# Side-chain swaps in a minibinder against a DUF4240 domain-containing protein

The target is a DUF4240 domain-containing protein from Planctomycetia.

Target sequence: MPRLRGNNCGNQFVGASGIAEEGKMDNEPYRGSFSPDDISPWFWDIVARADRNRERLEAELHGMTREEIIRFNDEFEEAAVQLVDEPFLSYMGDGVSEDGAQDIADYVVSQGKGVYAEIWARPETIPTTVKPNEPHTFAGLASNVFWERFRELIPYQLDEF

Starting binder: MSERRELRRRIIRENRRFRNQIDIIARKLRRALERLENAEDPEDAEEEILELAQLYIYAREVFRRHRKSVERDLRELEEERR

Predicted complex (target, then binder):
């Protein structure tokens, strides 16, 4: 449970009781059946070993098969796309651009399962900005390594016909 | 309504893949141009010119594939409206 500090400013543990369960259906987040656990442990383990370091992730990717790089990219994008939706978009701020929302989502996935799951459980904690040229994000790295190794466009695995 | 959400998510994924690939190409173009400007001998300059040509081919393939994806998505949207 979160600490009880702050009760003087807020009289309730927002996440500690069943307040969300008493709300109307209109208060329910649009999450469908997805859960962070639907992204494979294999993917999250790679992200964890990379420890937000681009060079470590590139080393992991260079050691993968062609098919593993494609799978890693697909899982990264699947996890990210779940955050480019309500309720997360509303918490990112009124002025967030489509590119800004994508950057925030990629950043959150790059922080690993723990951070991702915390934000999934408490959408209001999603960051509202990401620095230009943020060093702790993995956006685009799988595509980059794929091009370097094969001189080919990384395929859309589900769309390969 | 879950079909609309899944189609929306697919379109978002396709656009993100396209943007990420273009961003990679743009960064590589900038680096290759910087190396070309700083090249001290003709062989190094020639290598960078070849890299720029490869990046052009890469960009062309990225746009071609993305156009196909958009055309398919629009066709599916039109079929859904029927």
């Amino acid at each position: 449970m979160p600490r009880l500090r702050g009760n003087n400013c807020g009289n309730q543990f927002v996440g500690a009781s069943g307040i969300a369960e008493e709300g109307k259906m209109d208060n329910e987040p649009y999450r469908g059946s997805f859960s962070p656990d639907d992204i494979s442990p294999w993917f999250w383990d790679i992200v964890a070993r990379a420890d937000r370091n681009r060079e470590r992730l590139e080393a992991e990717l260079h050691g993968m098969t062609r098919e593993e790089i494609i799978r890693f990219n697909d899982e990264f994008e699947e996890a990210a796309v779940q955050l480019v939706d309500e309720p997360f978009l509303s918490y990112m701020g009124d002025g967030v651009s489509e590119d800004g929302a994508q950057d925030i989502a990629d950043y959150v996935v790059s922080q690993g399962k723990g951070v991702y799951a915390e934000i999934w459980a408490r959408p209001e904690t999603i960051p509202t900005t990401v620095k230009p040229n943020e060093p702790h994000t993995f956006a685009g790295l799988a595509s980059n390594v794929f091009w370097e190794r094969f001189r080919e466009l990384i395929p859309y695995q589900l769309d390969e016909f | 309504m879950s079909e609309r959400r899944e189609l929306r998510r697919r379109i978002i994924r396709e656009n993100r893949r396209f943007r990420n690939q273009i961003d990679i190409i743009a960064r590589k173009l900038r680096r290759a141009l910087e190396r070309l400007e700083n090249a001290e001998d003709p062989e190094d300059a020639e290598e960078e010119i070849l890299e720029l040509a490869q990046l052009y081919i890469y960009a062309r393939e990225v746009f071609r594939r993305h156009r196909k994806s958009v055309e398919r998505d629009l066709r599916e949207l039109e079929e859904e409206r029927r």

All structures and binding effects here are computed rather than measured, and may be mistaken.

## Candidate 1

Glutamine 21 to isoleucine with tyrosine 58 to tryptophan: no predicted effect on binding. On the binder's first helix, Ile21 keeps the contact with target Leu153 and adds Tyr156. On the second helix, Trp58 gives up target Trp147 and only grazes Leu153. The binder moves and loses salt bridges to target Glu148 and Arg151, so gains and losses may cancel. The starting binder remains the current lead.

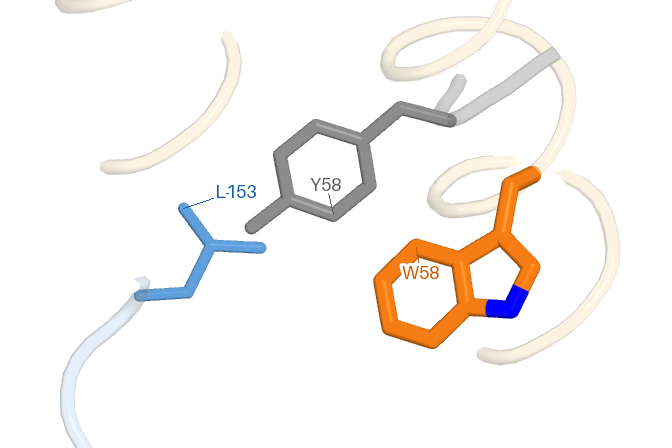
Tyrosine 58 to tryptophan near target Leu153, with the old binder overlaid on the new pose, the old side chain gray, the new one orange and target residues blue. Here and below, any dashes link polar atoms that lie close in one sampled model; the text follows the consensus of the predictions, so the two can differ.

## Candidate 2

If arginine 65 to methionine is engineered into the binder, the target is expected to find it an unchanged partner. Arg65, on the second helix, lies against target Leu153 and Tyr156 and hydrogen-bonds to the Ile154 backbone. Methionine cannot donate that bond, but the new complex is too uncertain to read, which leaves the tie in doubt. The swap is dropped.

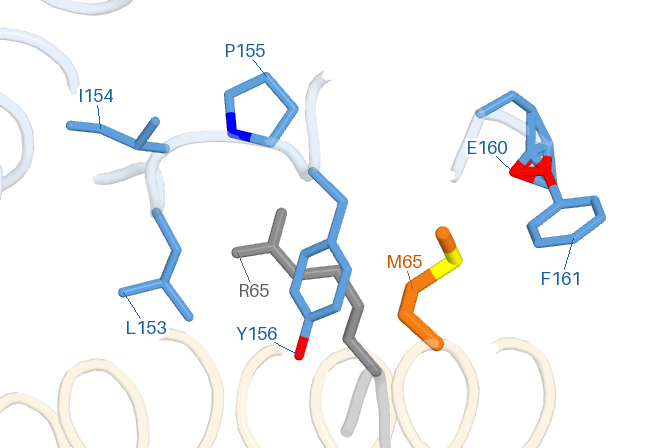
Arginine 65 to methionine beside target Leu153, Ile154, Pro155 and Tyr156.

## Candidate 3

With glutamate 61 to threonine on the binder, predicted affinity matches the current lead. Glu61, on the second helix, only brushes target Leu153, and Thr61 makes no lasting contact. The binder shifts, but there seems little to lose here. Glu61 stays.

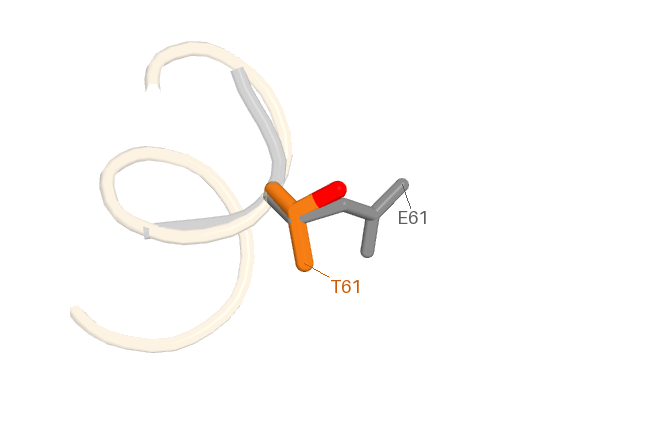
Glutamate 61 to threonine, with the old binder overlaid on the new pose and no target residue near enough to draw.

## Candidate 4

If arginine 67 to isoleucine is tested, it is predicted to come out ahead of the current lead. Neither side chain holds the target from this second-helix position. The binder resettles, bringing its Glu61 against target Leu153 while losing contacts with Ser143, Trp147 and Arg151. These changes do not explain the gain. This candidate becomes the current lead.

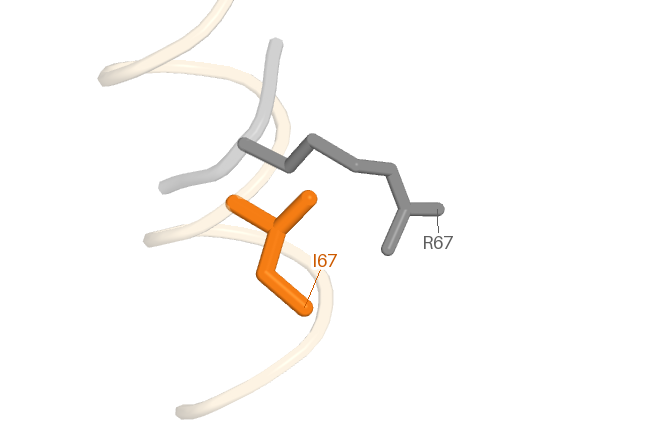
Arginine 67 to isoleucine, with no target residue near enough to draw.

## Candidate 5

Glutamate 6 to lysine and glutamine 54 to alanine are evaluated together, and the computed call is neutral. Binder position 6, on the first helix, has no stable contact with either charge. Position 54, on the second, skims target Trp147 and Arg151 both before and after. Both appear peripheral in this pose, and neither swap is kept.

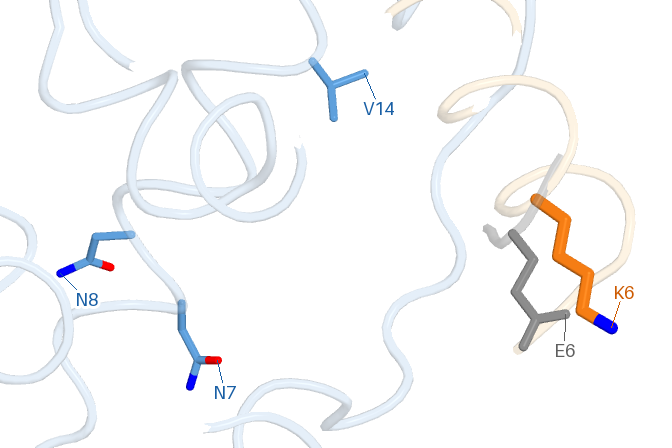
Glutamate 6 to lysine near target Asn7, Asn8 and Val14.

## Candidate 6

Asparagine 20 to isoleucine with glutamine 21 to histidine: strongly favorable in the prediction. Binder Asn20 only grazes target Asp106, Ala139 and Gly140, whereas Ile20 settles onto Gly140. Lacking a side chain, glycine leaves backbone exposed for a nonpolar group to cover. Binder position 21 trades target Ser143 for Leu153, a plausible resting place for a histidine ring.

The first helix also gains hydrogen bonds from Ile12's backbone to target Gln102 and from Asn15 to target Glu98, while binder Arg19 and Arg65 each lose one. Neither swap can be credited alone, and both enter the current lead.

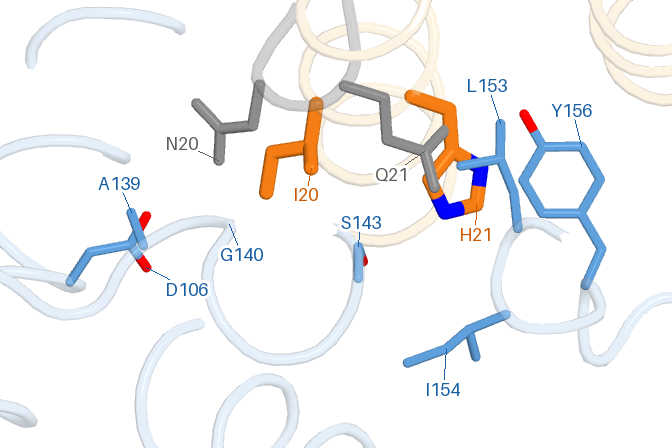
Asparagine 20 to isoleucine and glutamine 21 to histidine among target Asp106, Gly140, Ser143, Leu153 and Tyr156.

## Candidate 7

With arginine 19 to isoleucine built into the binder, the target is predicted to find it a far looser partner. From the first helix, Arg19 forms salt bridges with target Asp99 and Asp103 and a hydrogen bond to the Asp99 backbone. Isoleucine can supply none of these, a likely cause of the drop, although the new complex cannot be placed reliably. Arg19 stays.

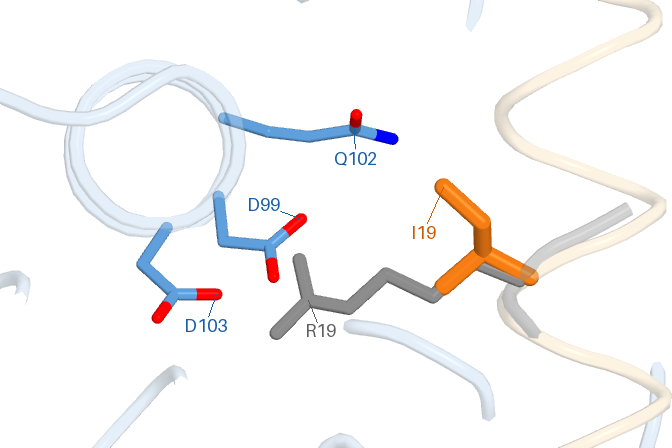
Arginine 19 to isoleucine facing target Asp99, Gln102 and Asp103.

## Candidate 8

The variant carrying arginine 9 to tyrosine and tyrosine 58 to aspartate matches the current lead in predicted affinity. Binder Tyr9 replaces a salt bridge to target Asp85 with a hydrogen bond and lies along Val81, Gln82 and Asp85. Binder Asp58 keeps target Trp147 but loses Arg151 and Glu152, while binder Arg13 gains a salt bridge to target Glu77. One swap could be masking the other, and neither is kept.

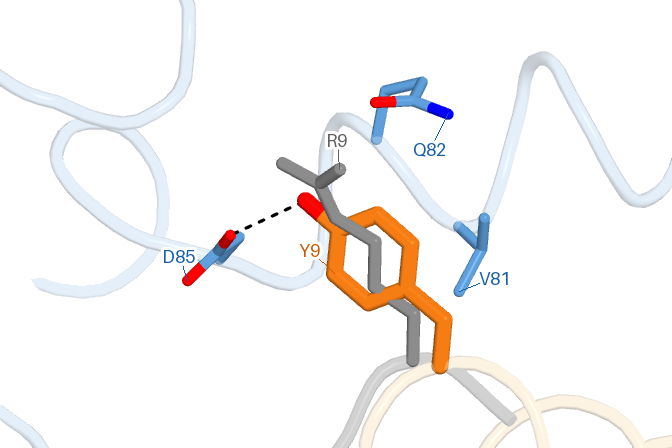
Arginine 9 to tyrosine against target Val81, Gln82 and Asp85.

## Candidate 9

Arginine 27 to glutamate should come out level with the current lead, according to the prediction. Arg27, on the first helix, hardly reaches target Asn144, and Glu27 has no regular partner. The binder shifts and its Ile12 loses side-chain contact with target Gln102. Charge seems to matter little at this edge, and the swap is dropped.

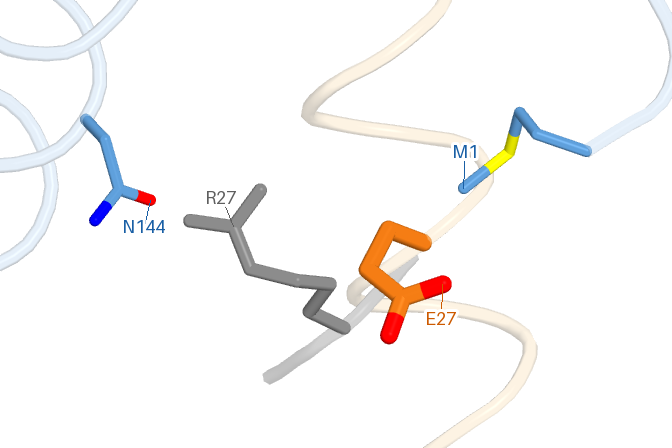
Arginine 27 to glutamate near target Met1 and Asn144.

## Candidate 10

Arginine 13 to tyrosine is evaluated for its effect on binding, and the predicted call is unfavorable. On the first helix, Tyr13 touches more of the target, covering Glu77, Glu78, Val81 and Leu158, but a backbone hydrogen bond replaces the salt bridge to Glu78. The binder moves, and its Ile12 leaves target Gln102. Extra surface apparently does not repay the lost charge pairing and repositioning. Arg13 stays.

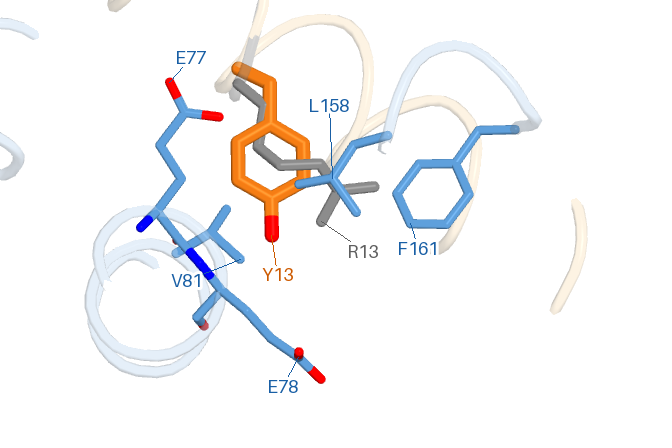
Arginine 13 to tyrosine among target Glu77, Glu78, Val81 and Leu158.

## Candidate 11

Arginine 9 to lysine with arginine 16 to lysine: favorable, as modelled. Both first-helix positions stay positive. Lys9 keeps target Val81 and Gln82 but loses the salt bridge to Asp85. Lys16 preserves the salt bridges to target Glu77 and Asp106, and now rests against Glu77 instead of Phe76.

Binder Arg19 regains its hydrogen bond to target Gln102 and binder Arg13 reaches target Leu158, though binder Ile20 leaves target Gly140. The slimmer lysines may let the helix seat better, but their contributions cannot be separated. Both join the current lead.

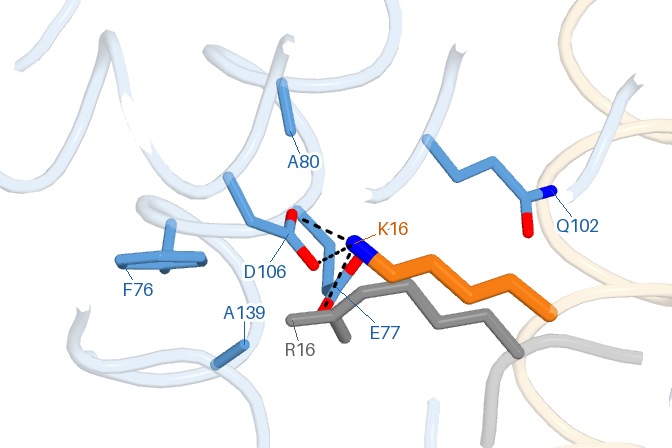
Arginine 16 to lysine among target Phe76, Glu77, Gln102 and Asp106.

## Candidate 12

If leucine 7 to glutamate is introduced, the target is expected to find the binder a looser partner. Neither residue engages the target from this first-helix position. The binder shifts and its Arg13 loses target Leu158. Added negative charge may suit this acidic surface poorly, but direct contacts offer no explanation. Leu7 stays.

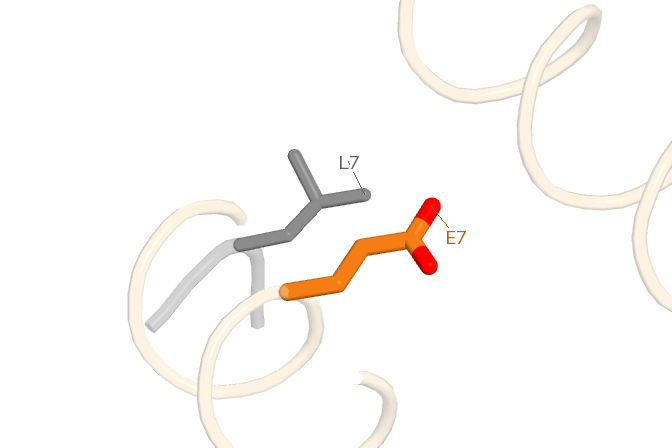
Leucine 7 to glutamate, with no target residue near enough to draw.

## Candidate 13

With methionine 1 to glycine and arginine 4 to serine on the binder, predicted affinity falls below the current lead's. Met1, at the chain's tip, holds nothing, and Arg4 only skims target Ile19. Neither replacement makes a stable contact. The binder rearranges, gaining bonds to target Asp74, Pro155 and Tyr156 while losing hydrogen bonds to Glu98 and Gln102. The cost may be indirect, since glycine and serine can loosen the start of a helix. Both swaps are dropped.

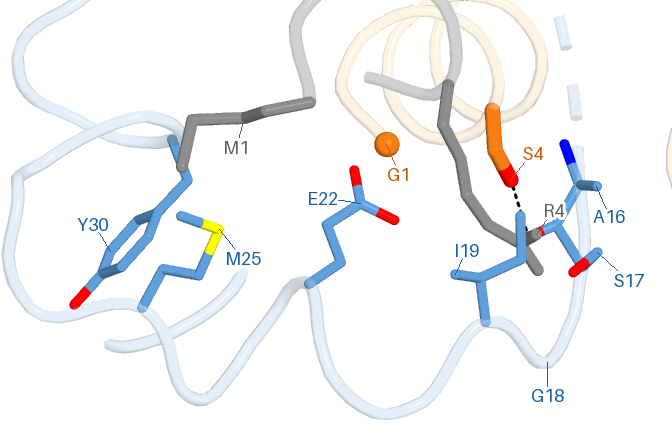
Methionine 1 to glycine and arginine 4 to serine near target Ser17, Gly18, Ile19 and Glu22.

## Candidate 14

If arginine 19 to glycine is tested, it is expected to finish behind the current lead. Gly19 forfeits the salt bridges to target Asp99 and Asp103 and the hydrogen bond to Gln102. As the binder moves, its Ile12 also loses target Val84 and the backbone bond to Gln102. With both isoleucine and glycine faring worse, the missing positive side chain is the likely common cause. Arg19 stays.

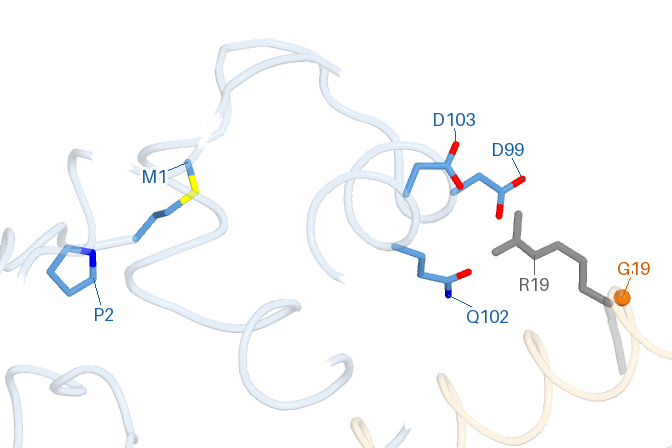
Arginine 19 to glycine facing target Asp99, Gln102 and Asp103.

## Candidate 15

Arginine 19 to methionine and histidine 21 to asparagine are evaluated together, and the computed call is unfavorable. Binder Met19 is long but uncharged, and retains none of arginine's contacts. Binder Asn21 still meets target Leu153 but loses Tyr156 and histidine's hydrogen bond to the Ile154 backbone. The result fits a need for charge at 19, though either swap could contribute. Neither is kept.

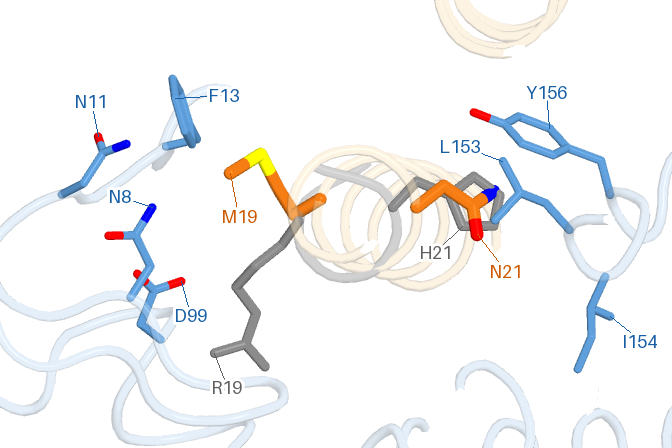
Arginine 19 to methionine and histidine 21 to asparagine near target Asp99, Leu153, Ile154 and Tyr156.

## Candidate 16

Arginine 17 to glutamine: predicted to be favorable. In the current lead, binder Arg17 lies against target Tyr156 and Leu158 and pairs with Asp159. Gln17 keeps Tyr156 and instead hydrogen-bonds to target Glu77. Binder Ile20 returns to target Gly140, and binder Arg65 recovers target Tyr156 and the Ile154 backbone. A shorter, neutral side chain may let both helices settle, outweighing the lost salt bridge. This becomes the current lead.

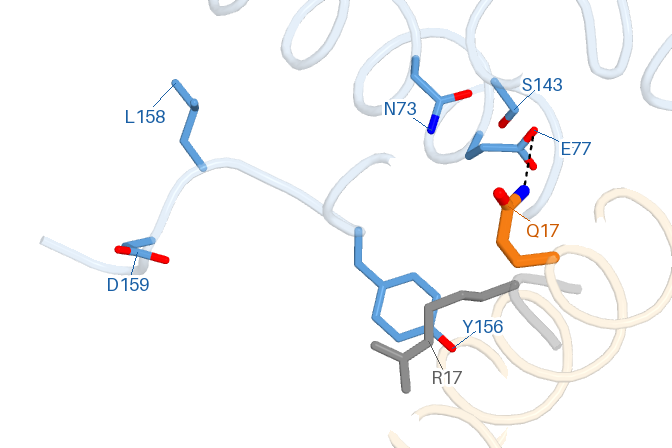
Arginine 17 to glutamine among target Glu77, Tyr156, Leu158 and Asp159.

## Candidate 17

If tyrosine 58 to aspartate is engineered in alone, the target is predicted to find the binder a far looser partner. Binder Tyr58 rests against target Trp147 and Leu153, whereas Asp58 scarcely reaches Trp147. The binder shifts and loses hydrogen bonds to target Glu77 and Asn144.

A small charged group probably covers this nonpolar patch poorly. The same swap is part of a tie in candidate 8, where Tyr9 or the different surrounding sequence may offset it, so its cost appears to depend on context. Tyr58 stays.

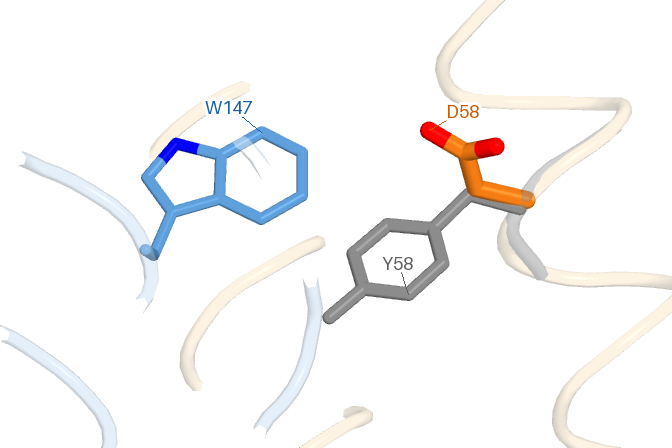
Tyrosine 58 to aspartate near target Trp147, with the old binder overlaid on the new pose.

## The final design

Candidate 16 is the best overall, with a confidently modelled interface and far better predicted binding than the start. It carries Lys9, Lys16, Gln17, Ile20, His21 and Ile67.

Final binder: MSERRELRKRIIRENKQFRIHIDIIARKLRRALERLENAEDPEDAEEEILELAQLYIYAREVFRRHIKSVERDLRELEEERR

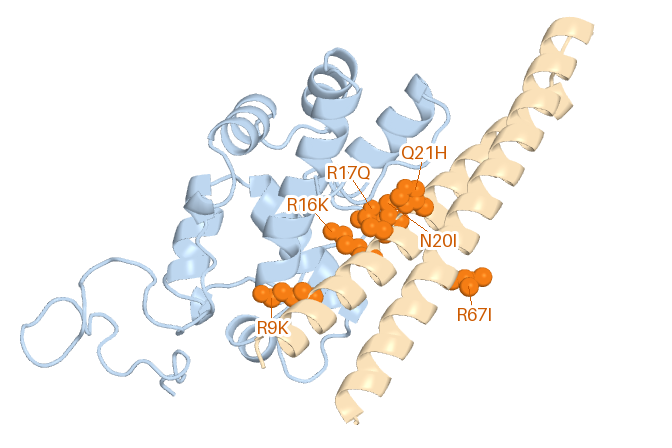
The final complex, with the target pale blue, the binder pale orange and side chains that differ from the start as orange spheres.

## What the predictions favor

The predictions favor a first helix that presents positive side chains to the target's acidic surface. Binder Arg19 has the clearest support, pairing with target Asp99 and hydrogen-bonding to Gln102. Binder Arg13 meets target Asp74 and Glu78, and binder Lys16 meets target Glu77 and Asp106. Binder Arg5 and Arg8 pair with target Asp85, though neither is varied here. Arginine is not always preferred: lysines at 9 and 16 do better as a pair, as does neutral glutamine at 17.

Close packing complements the charges. Binder Ile12 covers target Val81 and Val84, while binder Ile20 and His21, which arrive together in the largest predicted gain, cover target Gly140, Ser143 and Leu153. On the second helix, tyrosine is favored at 58 against target Trp147 and Leu153, flanked by binder Leu55, Val62 and Arg65.

The predictions argue against uncharged residues at binder position 19, tyrosine at 13 and, in the final design, aspartate at 58. Positions 6, 27, 54 and 61 tolerate the swaps tried. Lack of contact does not make a position free to change, however: glutamate at 7 and the paired swaps at 1 and 4 lower predicted binding, while isoleucine at 67 raises it.